Client: I want a nanobody against a site that sends mixed chemical signals. Its helices offer greasy side chains (Leu62, Leu66, Val68, Ala69) with acids Asp65 and Glu73 among them, Glu58 sits in a nearby loop, and Gly31 and Gly32 expose backbone but no side chain. How can one surface cover the grease, answer the charges and still fit closely against the glycines?

Consultant: That is the question to put to each edit. Everything here, structures and outcomes alike, is computed; nothing has been measured at the bench.

Client: The target is nucleoid-associated protein A2Y78_01100 from Acidobacteriota: MNVAKLLQQAQQAQTQMQKALGELEVEGSAGGGLVRVRLNGLKDLKGVVIDAKALAGEEATLVEDLVVAAWQEASRLLEERSRELLARMGLPAGMSGLF
The starting nanobody, our first reference, numbered straight along the chain: QVQLVESGGGLVQAGGSLRLSCAVSGRTSNILVLGWFRQAPGKEREFVATIVWRNGYTLYADSVKGRFTISRDTAKNMVFLQMNSLKIEDTALYYCAVEERPRRRGGVYVYGFQYWGQGTQVTVSS

The predicted pose of the binder on its target:
Amino acid sequence: MNVAKLLQQAQQAQTQMQKALGELEVEGSAGGGLVRVRLNGLKDLKGVVIDAKALAGEEATLVEDLVVAAWQEASRLLEERSRELLARMGLPAGMSGLF
Amino acid sequence: QVQLVESGGGLVQAGGSLRLSCAVSGRTSNILVLGWFRQAPGKEREFVATIVWRNGYTLYADSVKGRFTISRDTAKNMVFLQMNSLKIEDTALYYCAVEERPRRRGGVYVYGFQYWGQGTQVTVSS
Repeated sequence: MNVAKLLQQAQQAQTQMQKALGELEVEGSAGGGLVRVRLNGLKDLKGVVIDAKALAGEEATLVEDLVVAAWQEASRLLEERSRELLARMGLPAGMSGLF
Repeated sequence: QVQLVESGGGLVQAGGSLRLSCAVSGRTSNILVLGWFRQAPGKEREFVATIVWRNGYTLYADSVKGRFTISRDTAKNMVFLQMNSLKIEDTALYYCAVEERPRRRGGVYVYGFQYWGQGTQVTVSS
């Protein structure tokens, strides 16, 4: 197998992985759903939803802490779902950590 | 530390009603939300309803909206779940749970429902 063919196969695998991860979305939440954060498999932030009525009168630091907590939950779910997705595609489970 | 004790479960016919209670004790000063969750045999635990401790704002799972009502009595440190129009699919072990305000610990936030009761069984028969 020549070097050019190995490079082509690696590029095709990377493209397939990036496409699949880009289509994978997760949502993390904190405060029982008061703040929700959506990420995709490429770690793009797709949205943040804050329940303003439920958090009325609270300090900004609580809202900030809830956003960070929801992001941490979304990131944990993403690691889990990305690993499962890559395994289904026949890709090494460790490749999810490259993104 | 927070302790939770559920009560009020039982056997009820479809279309009937039950009221679950949750007694909350211990350090309550950092409580953000209290919630009800349920787990049917062979299924993952699922969210039912939450109430914000400070202001009483409520959230419900779509499957129980209009049938279940969560409420609280802050003077007695009690949370309730009024369940009306019960269906066979509502059969589950129901848990009361508490989420405290998020706190930092070594650069990582501690979050989520940290304290759980032992649960109370609700069985809905045809």
Take a first variant with two edits: tyrosine in place of Leu32 in CDR1, and leucine in place of Pro102 in CDR3.

Consultant: It ranks far worse, so the reference stands. In the reference, Leu32 lies against target Leu66, and Pro102 against Asp65 and Leu66. In the variant neither new side chain is placed with confidence, so the model cannot say what replaces those contacts, or which edit does the harm.

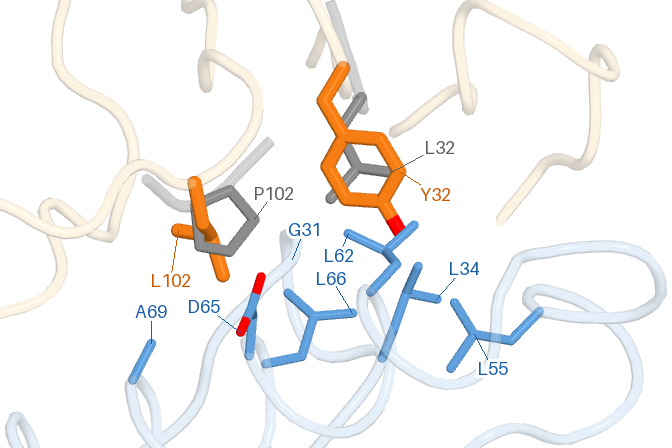
Tyrosine in place of Leu32 and leucine in place of Pro102, old side chains gray and new ones orange, near target Leu62, Asp65 and Leu66 in blue. These views use one predicted model apiece and draw its polar contacts as dashes; the text goes by what most predictions agree on, which may be fewer bonds.

Client: Keep tyrosine in place of Leu32, but pair it with glycine in place of Val108 in CDR3.

Consultant: This variant is inferior by the score, and the reference is unchanged. Tyr32 now reaches Gly31, Leu34, Leu62 and Leu66, more of the target than Leu32 did. Elsewhere, though, Arg101 loses its salt bridge with Glu58 and Val52 its contact with Leu34. Val108 only grazed Gln72, and Gly108 has no lasting contact. The two edits can't be separated here.

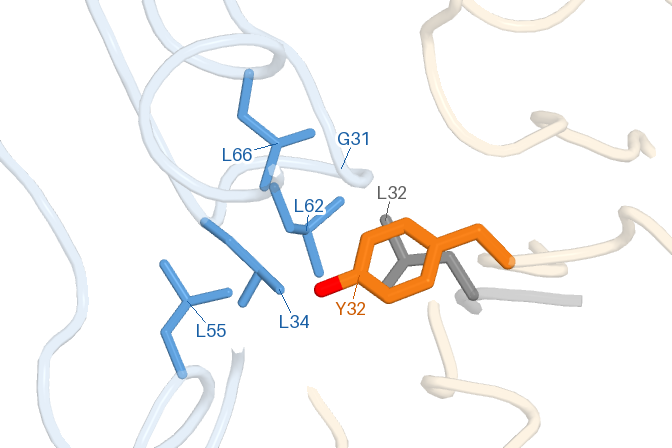
Tyrosine in place of Leu32, with target Gly31, Leu34, Leu55, Leu62 and Leu66.

Client: What about phenylalanine in place of Val108, on its own?

Consultant: The score hardly moves, and the edit is not carried forward. Val108 has only a marginal contact with target Gln72, and the much larger Phe108 has the same. The extra ring probably finds little target surface to cover.

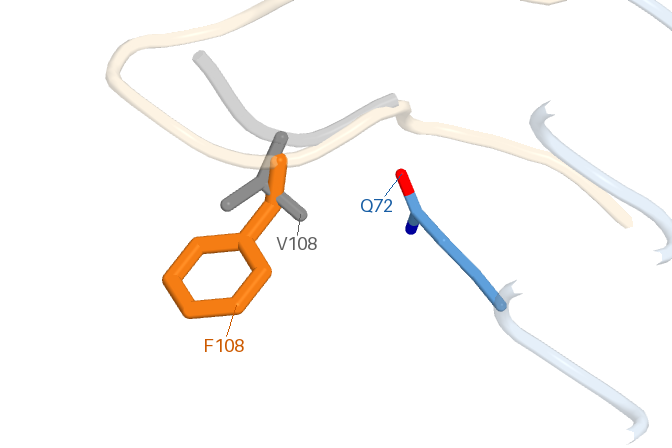
Phenylalanine in place of Val108, beside target Gln72.

Client: And threonine in place of Leu59, in CDR2?

Consultant: It is computed to be neutral, so the reference keeps Leu59. That leucine sits at the rim, lightly touching Gly32, Leu34 and Asp51 of the target; Thr59 has no steady contact at all. Contacts that slight are presumably worth little, so a smaller, more polar residue costs nothing visible.

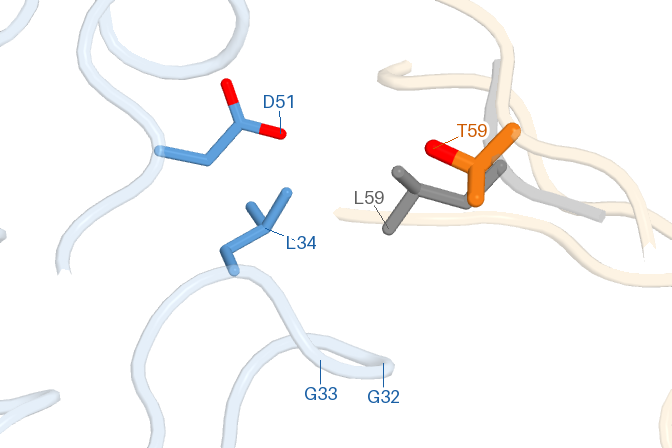
Threonine in place of Leu59, near target Gly32, Gly33, Leu34 and Asp51.

Client: Next, tyrosine in place of Glu99, in CDR3 opposite the glycines.

Consultant: This one ranks better and becomes the new reference. The Glu99 side chain hydrogen-bonds to the backbone of Gly31 and Gly32. Tyr99 keeps such a bond to Gly31 and also lies against Ala30 and Gly31. The likely gain is an uncharged ring that covers the strand while still offering a polar group. It comes despite the loss of a hydrogen bond from the backbone of Tyr109 to Gln72.

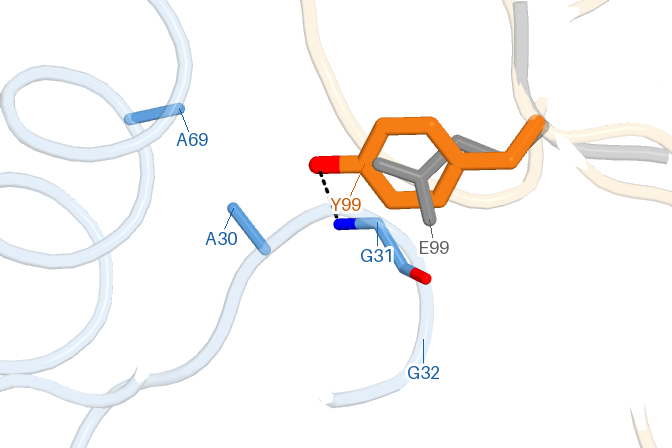
Tyrosine in place of Glu99, facing target Ala30, Gly31, Gly32 and Ala69.

Client: Would histidine in place of Tyr99 serve as well?

Consultant: It scores below the reference, which keeps Tyr99. His99 still hydrogen-bonds to the backbone of Gly31 and touches that glycine, but the contact with Ala30 is gone. A smaller, more polar ring probably covers this surface less well.

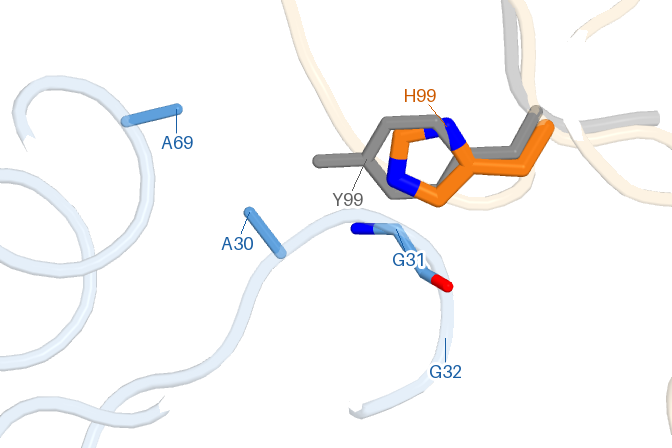
Histidine in place of Tyr99, with target Ala30, Gly31, Gly32 and Ala69.

Client: Now a pair in CDR3: methionine in place of Pro102 and methionine in place of Tyr111.

Consultant: The pair is predicted to destabilize the complex, and the reference holds. Met102 stays on Leu66 and Ala69 but leaves Asp65. Met111 keeps Glu73, gives up Ala69 and Gln72, and picks up Arg76. New contacts from Val52 to Ala54 and from Tyr109 to Ala69 don't make up the difference. Which methionine is to blame remains open.

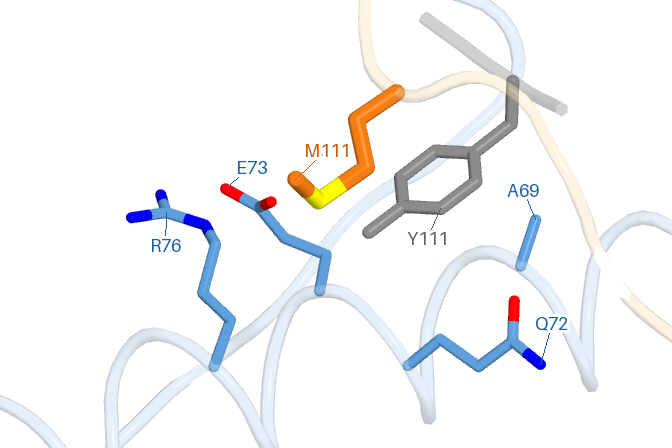
Methionine in place of Tyr111, with target Ala69, Gln72, Glu73 and Arg76.

Client: Another pair: threonine in place of Leu59, now against the Tyr99 reference, with threonine in place of Val108.

Consultant: Together they are computed to be favorable, and both enter the reference. Neither threonine does much directly: Thr59 has no steady contact, and Thr108 just grazes Gln72. The changes lie elsewhere. Arg101 trades its salt bridge with Glu58 for one with Asp65 and adds a hydrogen bond to Thr61, while the backbone of Tyr109 bonds to Gln72 again. How the threonines would bring that about isn't clear from the contacts, and the credit can't be divided.

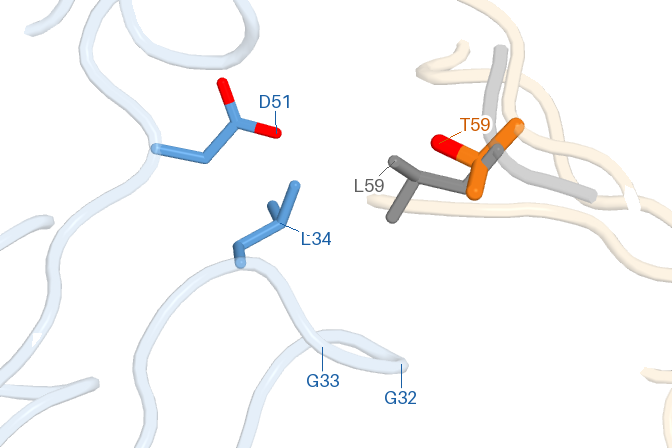
Threonine in place of Leu59, near target Gly32, Gly33, Leu34 and Asp51.

Client: In CDR2, then: lysine in place of Arg54 with tryptophan in place of Tyr57.

Consultant: The variant ranks level with the reference, which stays as it is. Arg54 forms a salt bridge with Glu58, whereas Lys54 makes only a glancing contact there. Trp57 still covers Lys53 and Ala54 but drops Asp51. Each edit keeps the broad character of the original, positive charge or aromatic ring, which may be why the total barely shifts; opposing effects could also cancel.

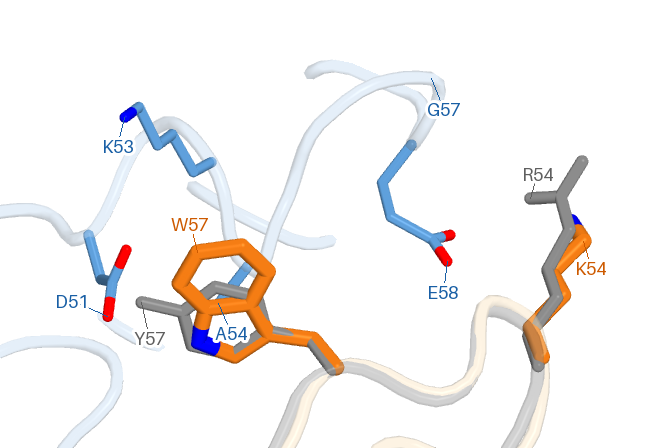
Lysine in place of Arg54 and tryptophan in place of Tyr57, around target Asp51, Lys53, Ala54, Gly57 and Glu58.

Client: Let's isolate leucine in place of Pro102.

Consultant: Alone, it is strongly unfavorable by the score, so Pro102 stays. Yet Leu102 does touch the target, at Asp65 and Leu66, where Pro102 touches Leu66 and Ala69. Arg101 swings back from Asp65 to Glu58 and loses its bond to Thr61, and Tyr111 leaves Gln72. One plausible reason is that proline stiffens the loop and leucine does not.

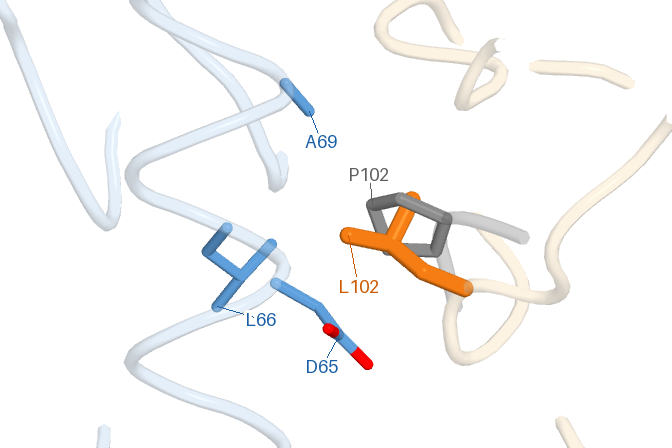
Leucine in place of Pro102, with target Asp65, Leu66 and Ala69.

Client: What of tryptophan in place of Leu32, together with phenylalanine in place of Asn55 in CDR2?

Consultant: This double edit ranks far worse, and the reference survives. Leu32 now nestles among Leu34, Leu62 and Leu66, and the Asn55 side chain hydrogen-bonds to the backbone of Ala54. Neither Trp32 nor Phe55 is placed with confidence. Two bulky rings may simply not fit, but their shares of the damage are unknown.

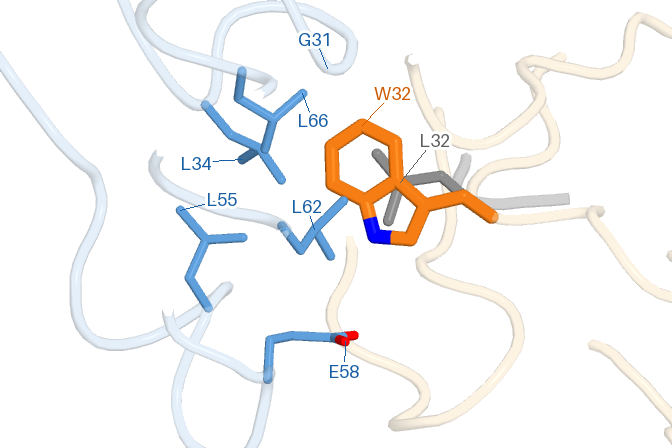
Tryptophan in place of Leu32, near target Gly31, Leu34, Leu55, Glu58, Leu62 and Leu66.

Client: And tyrosine in place of Leu32, by itself?

Consultant: It is far inferior by the score, and Leu32 remains. The contacts don't explain this: Tyr32 keeps Leu34, Leu62 and Leu66, adds Gly31 and Leu55, and Tyr57 even gains a hydrogen bond to Asp51. Perhaps a larger side chain with a polar tip sits at some cost among leucines, a cost that a list of contacts wouldn't show.

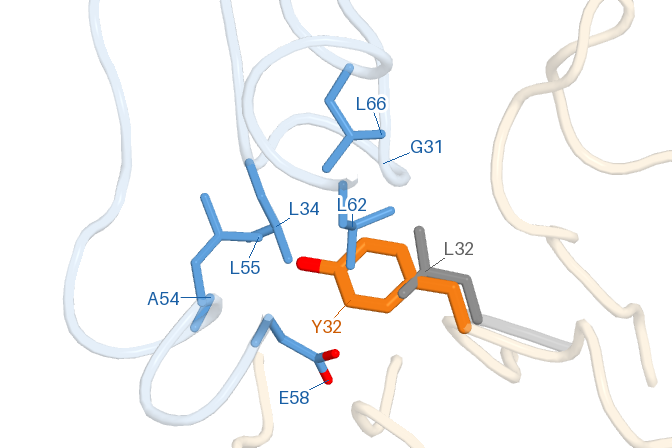
Tyrosine in place of Leu32, among target Gly31, Leu34, Ala54, Leu55, Glu58, Leu62 and Leu66.

Client: Alanine in place of Tyr111, in CDR3, removes a whole ring. What happens?

Consultant: The variant scores above the reference and replaces it. Tyr111 lies on Ala69, Gln72 and Glu73 and hydrogen-bonds to Glu73. Ala111 keeps only light contact with Glu73, but it meets Ala30 and its backbone bonds to the backbone of Gly31. Tyr99 shifts from Ala30 to Leu66, losing its own bond to Gly31, while Val33 reaches Leu34 and Val52 reaches Ala54. The small side chain probably allows a closer fit against the strand.

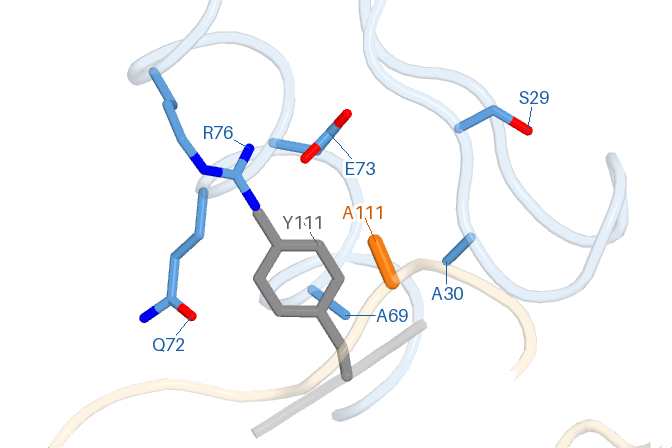
Alanine in place of Tyr111, with target Ser29, Ala30, Ala69, Gln72, Glu73 and Arg76.

Client: With that in place, try leucine for the ring at 99: leucine in place of Tyr99.

Consultant: It ranks worse, so Tyr99 stays. Leu99 still touches Gly31 but no longer Leu66, and three neighboring contacts go too: Val33 with Leu34, Val52 with Ala54, and Ala111 with Glu73. Greasiness alone doesn't seem to replace the broad ring.

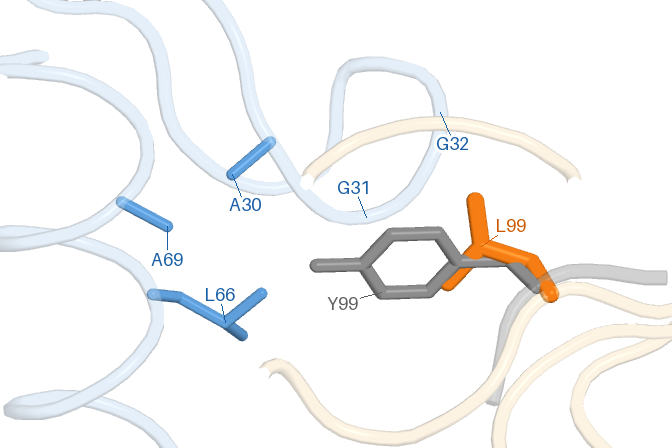
Leucine in place of Tyr99, with target Ala30, Gly31, Gly32, Leu66 and Ala69.

Client: Suppose the acid returns, glutamate in place of Tyr99, along with tyrosine in place of Thr108.

Consultant: That pair is predicted to destabilize the complex, and the reference doesn't change. The Glu99 side chain bonds once more to the backbone of Gly31 and Gly32, but contact with Leu66 is lost. Tyr108 lies on Gln72, as Tyr109 now does, while Leu32 lets go of Leu34 and Leu62. A charged group is a poor substitute for a ring beside Leu66, though Tyr108 may share the blame.

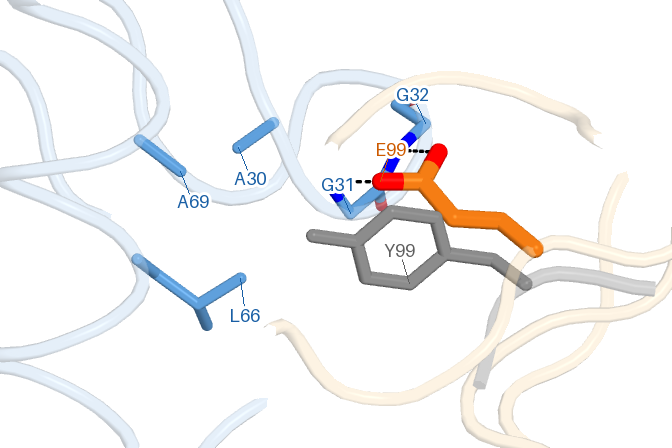
Glutamate in place of Tyr99, near target Ala30, Gly31, Gly32, Leu66 and Ala69.

Client: And phenylalanine in place of Tyr99, which removes only the hydroxyl?

Consultant: No real difference is computed, and the reference keeps tyrosine. Phe99 rests on Gly31 and Leu66 exactly as Tyr99 does. In this reference Tyr99 has no hydrogen bond to lose, so the ring appears to do the work.

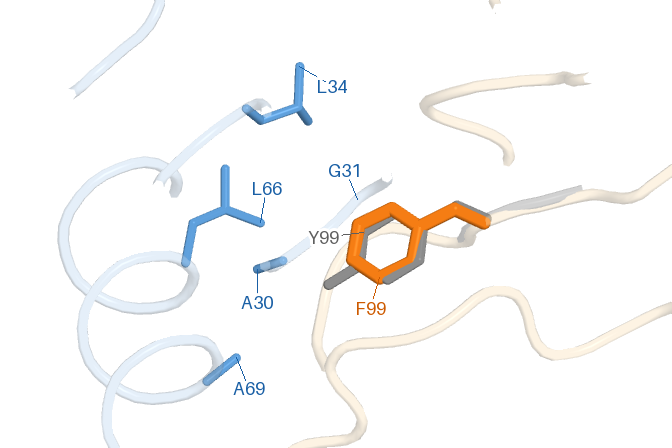
Phenylalanine in place of Tyr99, with target Ala30, Gly31, Leu34, Leu66 and Ala69.

Client: The same question at a neighbor: phenylalanine in place of Tyr109?

Consultant: Again the score is about even, and Tyr109 is retained. The edit removes a side-chain hydrogen bond to Asp65. Phe109 still covers Asp65, Val68 and Ala69, and its backbone still bonds to Gln72. That hydroxyl seems to add little to the prediction.

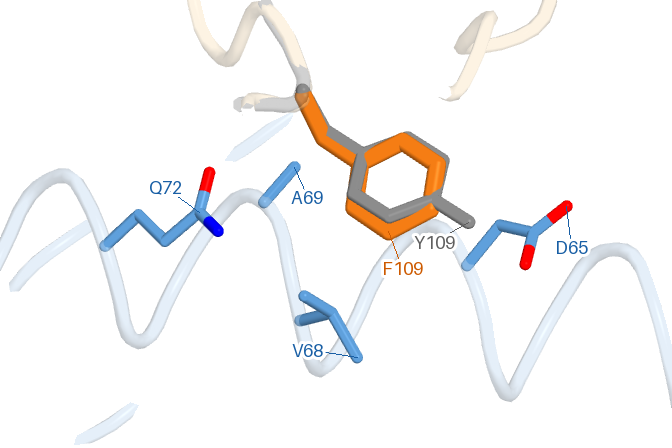
Phenylalanine in place of Tyr109, over target Asp65, Val68, Ala69 and Gln72.

Client: Leucine in place of Val33 in CDR1, combined with leucine in place of Tyr57 in CDR2?

Consultant: The combination ranks far worse, and the reference stands. Leu33 moves from Leu34 to Gly31, and Leu57 keeps Ala54 but leaves Lys53. Leu32 also loses Leu62, and Tyr99 loses Leu66. Losing the ring at 57 may matter, since tryptophan there was tolerated in a pair, but the edit at 33 could be equally responsible.

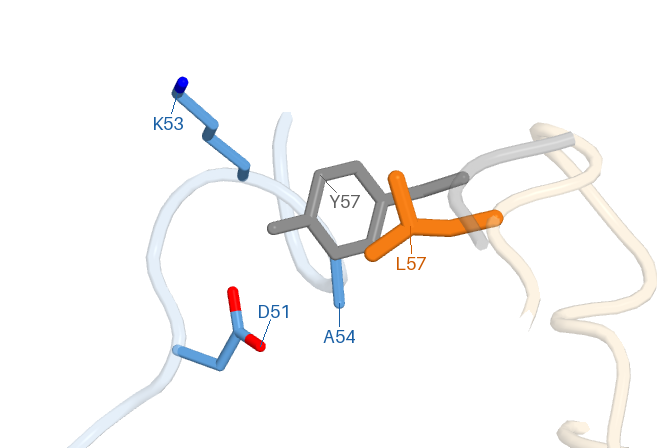
Leucine in place of Tyr57, with target Asp51, Lys53 and Ala54.

Client: So where does the reference end up?

Consultant: The best design carries four edits: Thr59, Tyr99, Thr108 and Ala111. It ranks far better than the starting nanobody, and its predicted interface is held with moderate confidence: QVQLVESGGGLVQAGGSLRLSCAVSGRTSNILVLGWFRQAPGKEREFVATIVWRNGYTTYADSVKGRFTISRDTAKNMVFLQMNSLKIEDTALYYCAVYERPRRRGGTYVAGFQYWGQGTQVTVSS

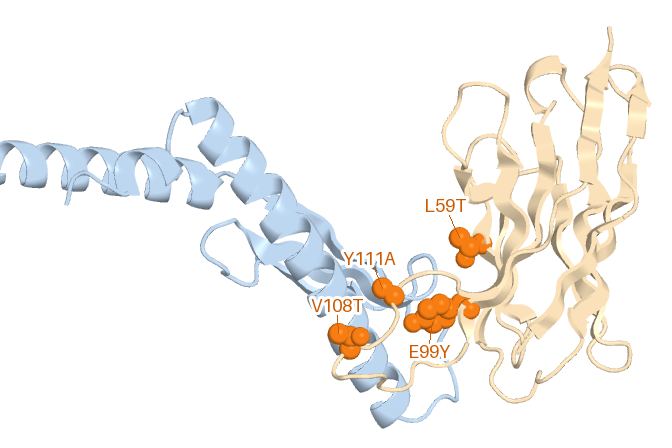
The whole final complex, target pale blue and nanobody pale orange, with the edited side chains Thr59, Tyr99, Thr108 and Ala111 as orange spheres.

Client: What, then, does this target want from a binder?

Consultant: The predictions favor a compact greasy side chain at 32, set among Leu34, Leu62 and Leu66; tyrosine there is computed to be costly even alone. At 102 they favor proline, and leucine is heavily penalized. Position 99 wants a large, mostly nonpolar ring against Gly31 and Leu66: tyrosine and phenylalanine rank alike, histidine and leucine fall behind, and glutamate is inferior to tyrosine in the starting background. At 109 an aromatic ring covers Asp65, Val68 and Ala69, with or without its hydroxyl.

At 111, small is better than tyrosine, apparently because the loop can then meet Gly31 backbone to backbone. Arg54 and Arg101 answer Glu58 with positive charge, though lysine at 54 is tolerated alongside tryptophan at 57. The rim positions 59 and 108 are forgiving: single edits there change little, and the two threonines help only as a pair, for reasons the contacts leave open.

Avoid bulk or added polarity at 32, a loop without its proline at 102, and an acid at 99. Positions 33, 55 and 57 deserve caution, because their losses came only in pairs. And don't simply count contacts: Tyr32 touches more of the target than Leu32 and still ranks far worse.